Designing a nanobody against a family 2 glycosyltransferase

The target is a glycosyltransferase family 2 protein from Erysipelotrichaceae, possibly a single domain of it: MALSESGVSVLIPAYNAADYIDKTLQSVIDQQYDDYEIVIVDDGSSDTTIRVIESWKKRYPQKFIIKTQKNSGVSATRNTLLSLARKKYFTFLDSDDYLDN

The starting nanobody, numbered sequentially along its chain: QVQLQESGGGLVQPGGSLRLSCAASGSISSIDAMGWYRQAPGKQREPVAISLSEDRTAYAEPVKGRFTISRDNAQNKVYLQMNSLKPEDTAVYYCWLLLSPGGPESWGQGTQVTVSS

Structure prediction before any mutation:
């Protein structure tokens, strides 16, 4: 096992985010820094959020960790994200926000 | 029921160091994570450093290279060594414990850290 000391887990809580999460995820994929992972927890969405997220994982299978949970609220979702993070550093990114190049 | 007690806060000059300690007591059947959050004036409480296991730690990006979390599982204690402190690190620092993923969390009462000349 070898963990990068400079890697970042980008932690994204998702709930009914089908209309905007593509832009959010594209902004992370467009980063030139390559030592990262994207962790997404779907908080029991009722729209097509899960389908959108899974299509991203299919395109970038080594970048994504995805989990779905019963709707439990943003605080519980953020705690689940922290528990799944595997990189040394983390940053939260809302599913309707994005990273600058 | 879990009780968390922090210590080690205080006033320090920029560039200085502090070491925070937190002791957990009470009914502890399992621990998913322990760590530290902070809340600066007018801001939301945010995670700073999380210990998920003895060999897994994670840090918020703003404290990269300056803060080190460590844990004493035998005594149910967690520590935060804070080096190269900056005025933007000024906040109330809270010890935090998560019993299970997405489950109930416990908080300490907080200890003030002030970085000012």
């Amino acid at each position: 096992m070898a963990l990068s000391e400079s890697g970042v887990s980008v932690l994204i809580p998702a709930y009914n985010a089908a209309d905007y999460i593509d832009k959010t995820l594209q902004s992370v994929i467009d980063q030139q820094y390559d030592d990262y992972e994207i962790v997404i927890v779907d908080d029991g969405s009722s729209d097509t959020t899960i389908r959108v997220i899974e299509s991203w994982k299919k395109r970038y299978p080594q970048k994504f960790i995805i989990k779905t949970q019963k709707n439990s609220g943003v605080s519980a979702t953020r705690n689940t994200l922290l528990s799944l993070a595997r990189k040394k550093y983390f940053t939260f990114l809302d599913s309707d926000d994005y990273l600058d190049n | 029921q879990v009780q968390l007690q922090e210590s080690g806060g205080g006033l320090v000059q920029p560039g200085g160091s502090l070491r925070l300690s937190c002791a957990a007591s009470g009914s502890i059947s399992s621990i998913d994570a322990m760590g530290w959050y902070r809340q600066a004036p007018g801001k939301q409480r945010e995670p700073v450093a999380i210990s998920l296991s003895e060999d897994r730690t994670a840090y918020a990006e703003p404290v990269k290279g300056r803060f080190t979390i460590s844990r004493d599982n035998a005594q149910n204690k967690v520590y935060l060594q804070m080096n190269s402190l900056k005025p933007e690190d000024t906040a109330v620092y809270y010890c935090w414990l998560l019993l299970s993923p997405g489950g109930p969390e416990s908080w300490g009462q907080g200890t003030q850290v002030t970085v000012s000349s």

Every structure and binding outcome here is a computer prediction rather than a measurement.

Problem: The first design combines D32I, L52I, P101T and E105K in the binder. D32 and E105 hydrogen bond to target S83 and N79 respectively, while L52 and P101 graze S83. True or false: this set is predicted to favor binding.

Solution: False; it strongly disfavors predicted binding, and no reliable pose emerges. Losing the two hydrogen bonds may matter, but no single substitution can be blamed.

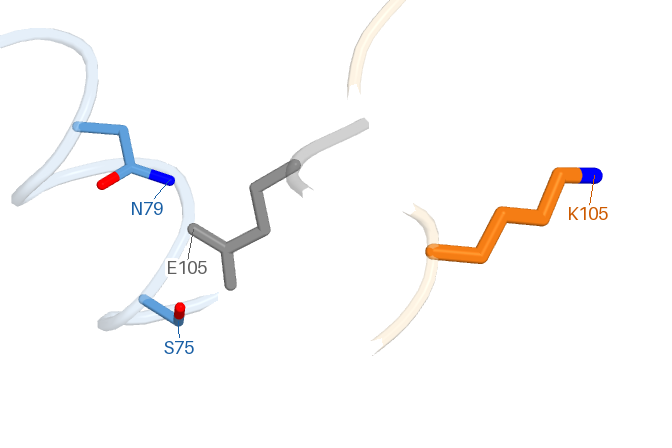
E105K, overlaid on the earlier pose near target S75 and N79, with the old side chain gray, the new one orange and target residues blue. Throughout, dashed lines are the polar contacts of just the one model drawn; the discussion ignores those that don't recur across predictions.

Problem: R56, in CDR2, hydrogen bonds to the backbone of target S83 and A85. Before R56E goes on the order sheet, is it predicted to hurt binding?

Solution: Yes, predicted binding suffers badly, with no dependable placement. Arginine can donate hydrogen bonds to backbone carbonyls, whereas glutamate cannot and probably repels them.

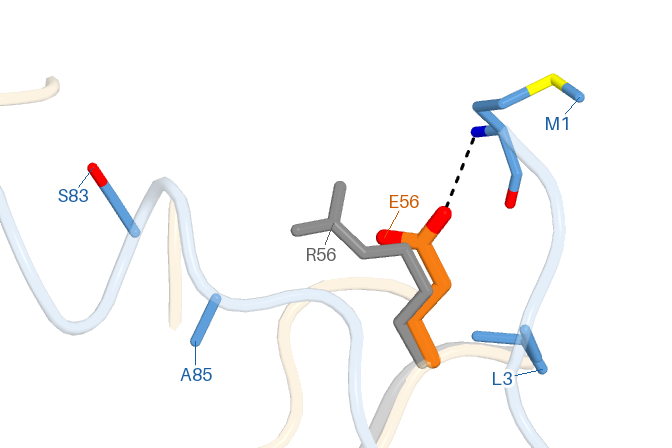
R56E near target S83 and A85.

Problem: Binder D32 bonds to target S83, A58 rests on target F90, and I50 and L52 brush target L82. Would D32E, I50V, L52G and A58F together loosen the modelled grip?

Solution: Yes, greatly, and the model cannot settle on a pose. Phenylalanine might crowd F90, or glycine might make CDR2 too flexible, but the effects are inseparable here.

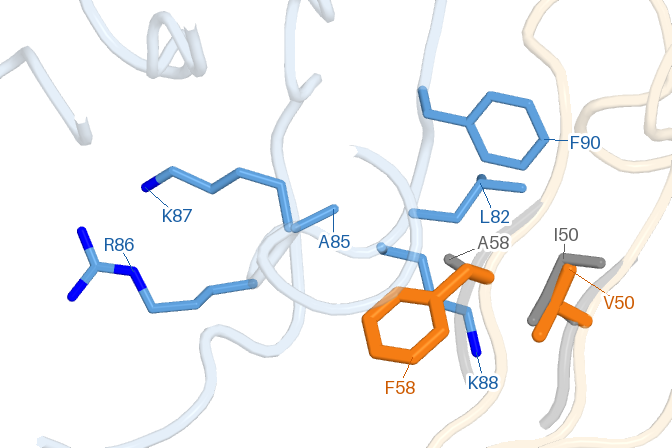
A58F and I50V near target L82 and F90.

Problem: T57, in CDR2, lightly touches target K87 and K88. True or false: T57W is predicted to favor binding.

Solution: False; predicted binding weakens, so the starting design remains the best so far. Tryptophan only skims K88, apparently adding bulk without finding a surface to cover.

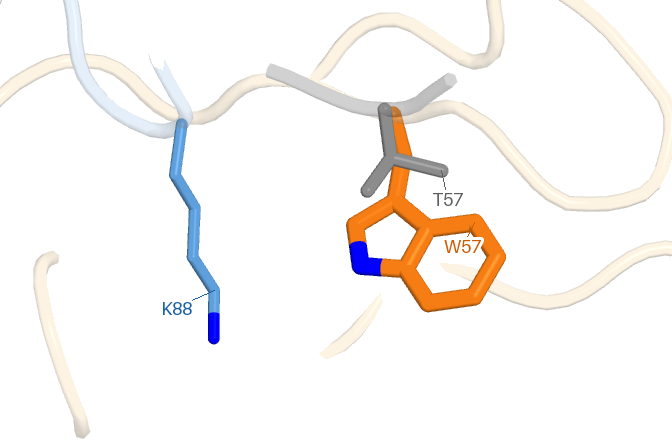
T57W beside target K88.

Problem: G102, in CDR3, grazes target A76 and T80. Is G102I predicted to hurt binding?

Solution: No, it is essentially neutral, and it is not kept. Isoleucine makes only glancing contact with target Q69 and T80, suggesting a peripheral position.

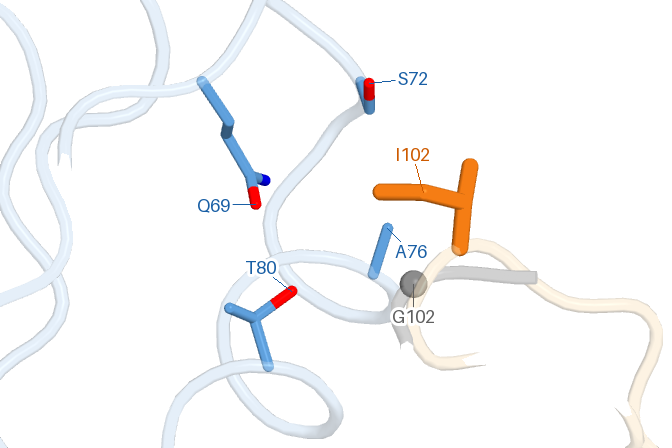
G102I near target Q69, A76 and T80.

Problem: Y59, in CDR2, pairs its backbone with target K88 and F90 and packs against K88 and Y89. Would Y59L hurt the modelled grip?

Solution: Yes, it weakens, and the pose becomes uncertain. Leucine can form the same backbone hydrogen bonds, so the likelier loss is the fit of tyrosine's side chain along the target strand.

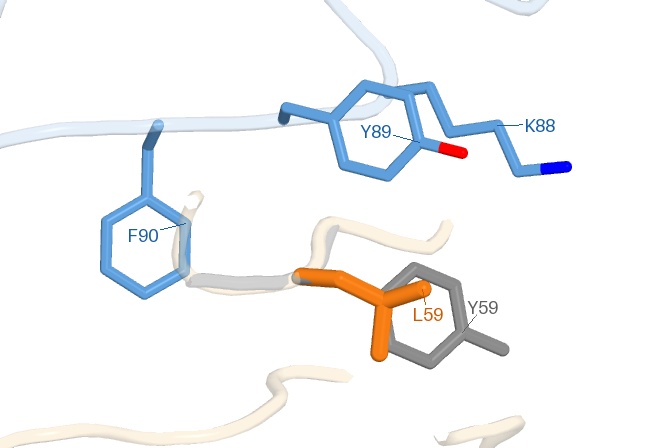
Y59L beside target K88, Y89 and F90.

Problem: D32, in CDR1, hydrogen bonds to S83 on a target helix. True or false: D32E alone is predicted to favor binding.

Solution: True, and this becomes the best design so far. E32 packs against S83 instead of bonding to it. Binder W96 now meets target L82 and binder P101 forms a backbone hydrogen bond with target T80, though Y59 stops packing on K88. The longer side chain may let the binder settle differently against the helix.

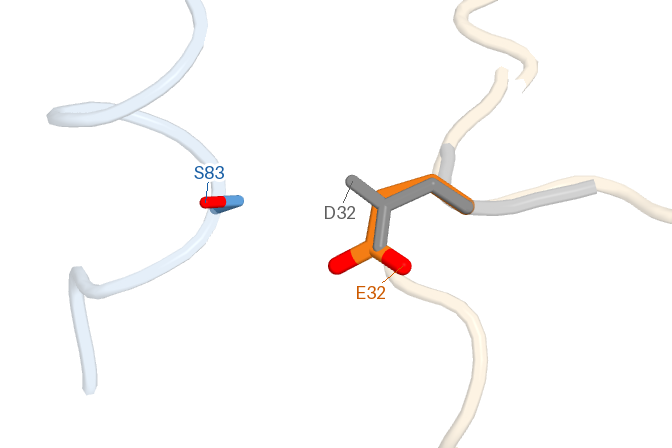
D32E beside target S83.

Problem: Neighboring A33 has no consistent contact with the target. With E32 in place, is A33M predicted to hurt binding?

Solution: No, it helps, and M33 is carried forward too. Methionine packs against target L82 and S83, probably filling space that alanine leaves empty. Y59 regains its packing on K88, while the contacts just acquired by E32, W96 and P101 disappear.

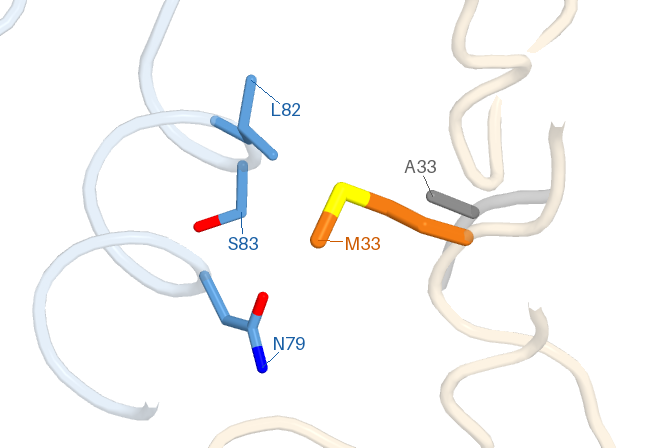
A33M near target N79, L82 and S83.

Problem: Binder M33 now lies against target L82 and S83. Would M33K hurt the modelled grip?

Solution: Yes, severely. Lysine still packs on S83 and even hydrogen bonds to it, but loses L82. A new bond apparently cannot pay for placing a charge where a nonpolar side chain covered leucine.

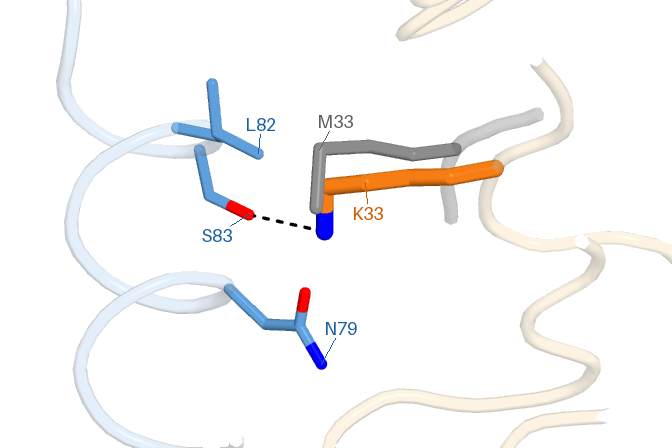
M33K near target N79, L82 and S83.

Problem: In the best design so far, binder R56 only brushes target A85 and R86. True or false: R56G is predicted to favor binding.

Solution: False; predicted binding falls. Glycine makes no lasting contact. Such faint lost contacts hardly explain the drop, though added flexibility in CDR2 might.

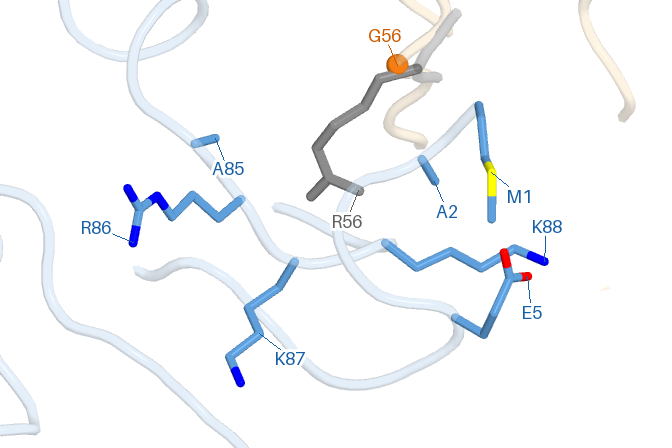
R56G near target A85 and R86.

Problem: A58, in CDR2, packs against target F90. Before ordering A58D, should we expect it to hurt binding?

Solution: Yes, predicted binding drops sharply. Aspartate still touches F90, and binder T57 gains a backbone hydrogen bond to target K88. Shielding a carboxylate from water against an aromatic ring probably costs more than that bond returns.

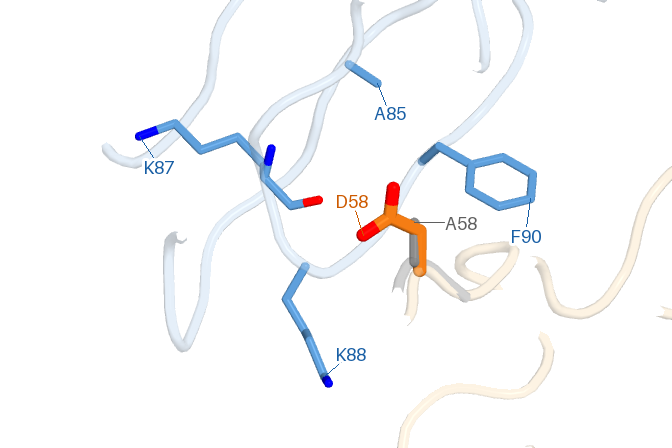
A58D near target K88 and F90.

Problem: E105, in CDR3, currently makes only faint contact with target S75 and N79. Would E105I hurt the modelled grip?

Solution: Yes, by a large margin. Isoleucine packs against N79, but these polar helix residues seem to prefer a partner that can hydrogen bond.

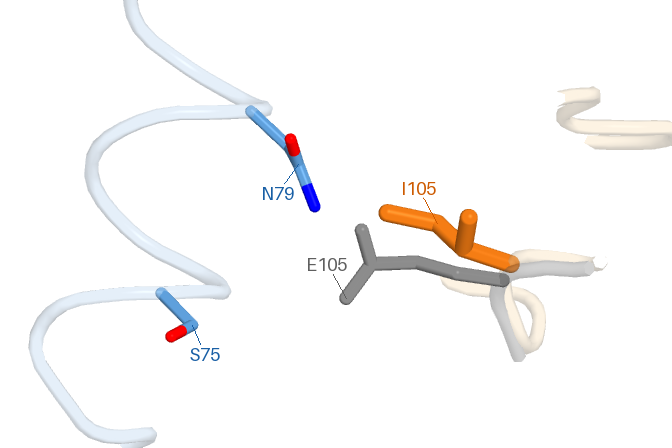
E105I near target S75 and N79.

Problem: Binder I50 packs on target L82, R56 grazes A85 and R86, Y59 pairs with the target strand, and L98 rests on target N79. True or false: I50T, R56E, Y59F and L98R together are predicted to favor binding.

Solution: False; predicted binding is far weaker, with no trustworthy pose. R56E is a suspect, given its earlier effect alone, but the others may contribute.

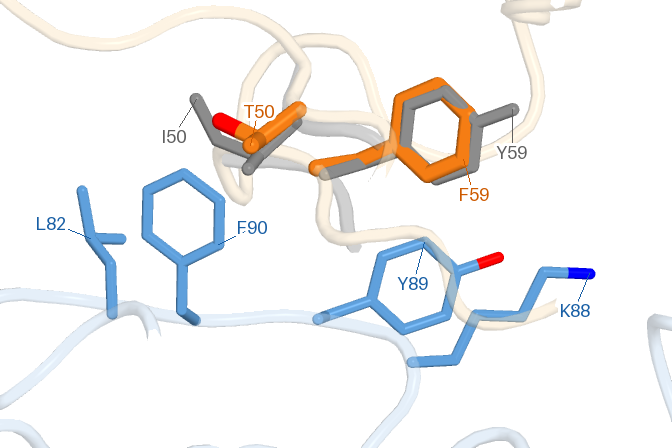
Y59F and I50T, overlaid on the earlier pose near target L82, K88, Y89 and F90.

Problem: I50, in CDR2, packs against target L82. Is I50V on its own predicted to hurt binding?

Solution: No, it makes little difference, and isoleucine stays. The shorter valine scarcely reaches L82, so this contact appears dispensable.

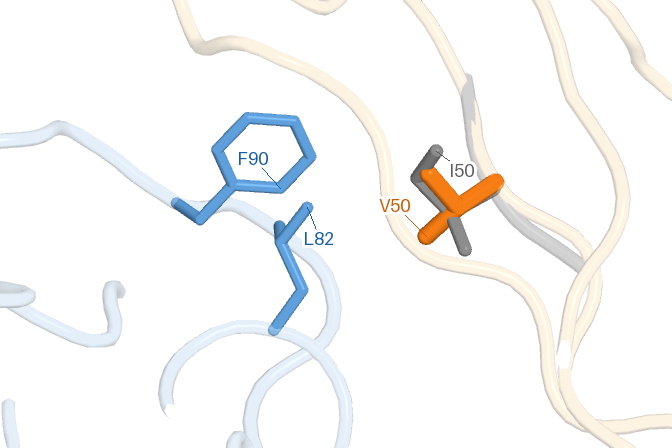
I50V near target L82 and F90.

Problem: Again starting from binder I50 against target L82, would I50R hurt the modelled grip?

Solution: No, it holds steady, and the substitution is not adopted. Arginine packs on L82 and hydrogen bonds to the backbone of target L82 and A85, while binder E105 bonds to target N79. These gains may just offset the cost of partly burying a charge.

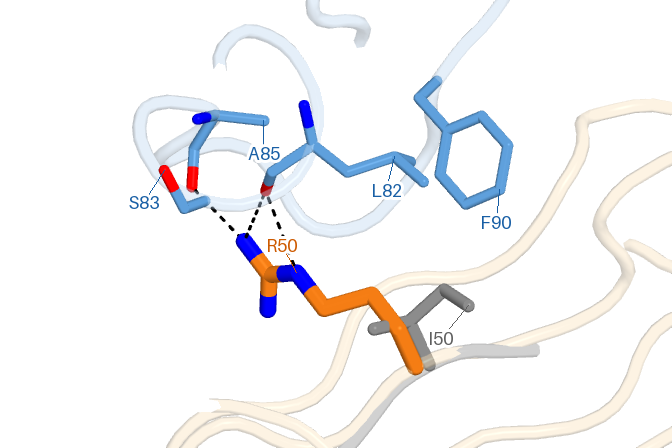
I50R near target L82, S83 and A85.

Problem: Binder L52 packs on target S83 and A58 on target F90, while S100 and P101 in CDR3 have no stable contacts. True or false: L52K, A58L, S100E and P101L together are predicted to favor binding.

Solution: True, and all four join the best design so far. K52 keeps the S83 packing and hydrogen bonds to the backbone of target L82, S83 and A85, plausibly capping the end of the helix. L58 packs on F90, L101 reaches target N79 and S83, and binder E105 bonds to N79. E100 makes no steady contact. The credit belongs to the group, since none is tested alone.

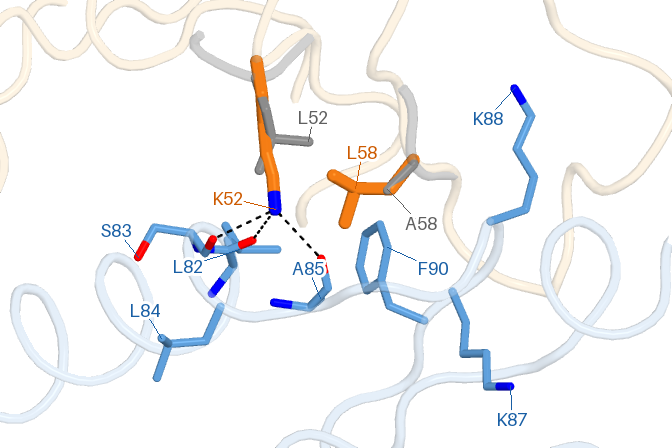
L52K and A58L near target L82, S83, A85 and F90.

Problem: L98, in CDR3, packs against target N79. Is L98A predicted to hurt binding?

Solution: Yes, predicted binding suffers. Alanine loses the contact, and binder L101 shifts from N79 to target T80. Although binder P47 picks up target L82, leucine's bulk seems needed to seat CDR3 on the helix.

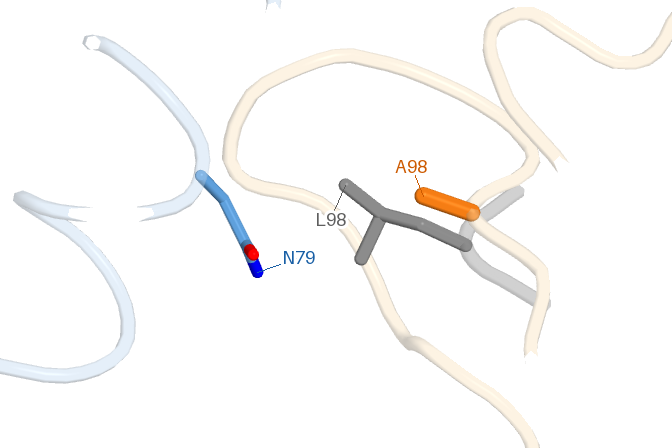
L98A beside target N79.

Problem: Binder I50 still rests on target L82. Would I50F hurt the modelled grip?

Solution: No, it stays about the same, so I50 is retained. Phenylalanine packs on both L82 and F90, and binder L58 and W96 gain contacts with target Y89 and N79 respectively. As with valine and arginine, different contacts here leave the prediction essentially unmoved.

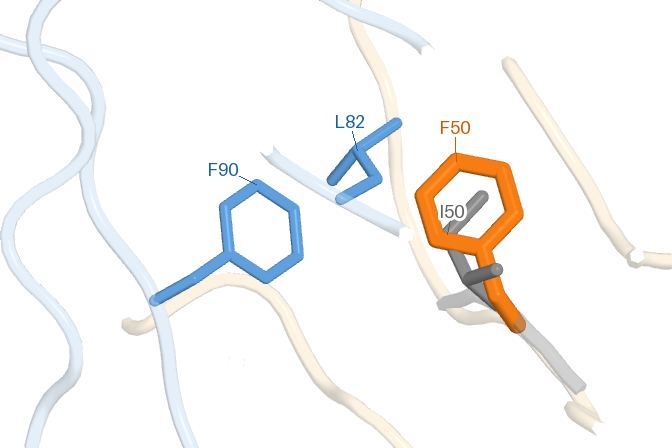
I50F near target L82 and F90.

Problem: Binder R56 grazes target A85, Y59 pairs with the target strand, L101 packs on target N79 and S83, and E105 bonds to target S75 and N79. True or false: R56S, Y59Q, L101E and E105Y together are predicted to favor binding.

Solution: False; predicted binding is much weaker. Q59 keeps the backbone pairing and Y89 contact but loses its packing on K88, and S56 has no steady partner. E101 forms a salt bridge with target K67, Y105 merely skims S75 and N79, and binder M33 and L98 both leave N79, though W96 gains it. A loosened hold on the helix is a plausible cause, but no one substitution is isolated.

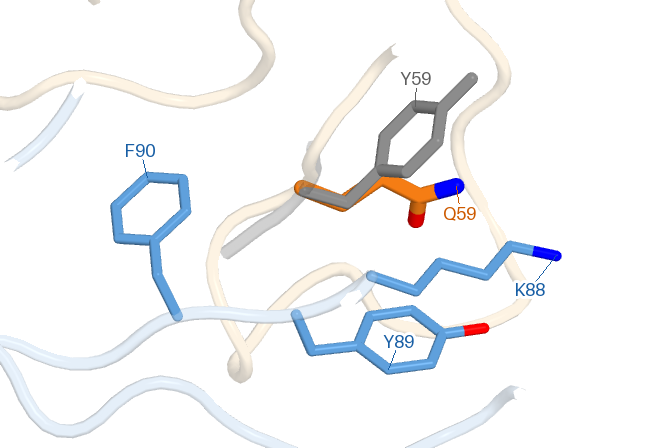
Y59Q beside target K88, Y89 and F90.

The best design overall carries D32E, A33M, L52K, A58L, S100E and P101L. It has a confidently modelled interface and is predicted to bind far better than the start: QVQLQESGGGLVQPGGSLRLSCAASGSISSIEMMGWYRQAPGKQREPVAISKSEDRTLYAEPVKGRFTISRDNAQNKVYLQMNSLKPEDTAVYYCWLLLELGGPESWGQGTQVTVSS

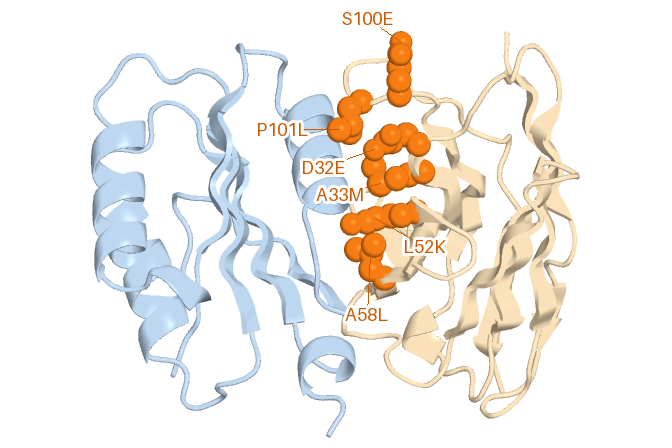
The final complex, with the target pale blue, the binder pale orange and side chains that differ from the start shown as orange spheres.

The predictions favor a binder that holds two neighboring parts of this target. Along target K88 to F90, binder Y59 and E61 pair backbone to backbone, P47, L58 and A60 cover F90, and Y59 and K64 lie against Y89. Tyrosine is preferred over leucine at 59, and a nonpolar side chain over aspartate at 58.

On the target helix around N79, L82 and S83, they favor nonpolar packing from binder M33 and L98, glutamate over aspartate at 32, and E105 as a hydrogen bond partner for S75 and N79. K52 at the helix end and L101 along its face fit well, though their support comes only from a combined design. Binder positions 50 and 102 look tolerant.

The substitutions to avoid, by these predictions, are lysine at 33, glutamate or glycine at 56, tryptophan at 57, aspartate at 58, leucine at 59, alanine at 98 and isoleucine at 105. An extra contact is no guarantee of better predicted binding when the side chain's chemistry is at odds with the surface it covers.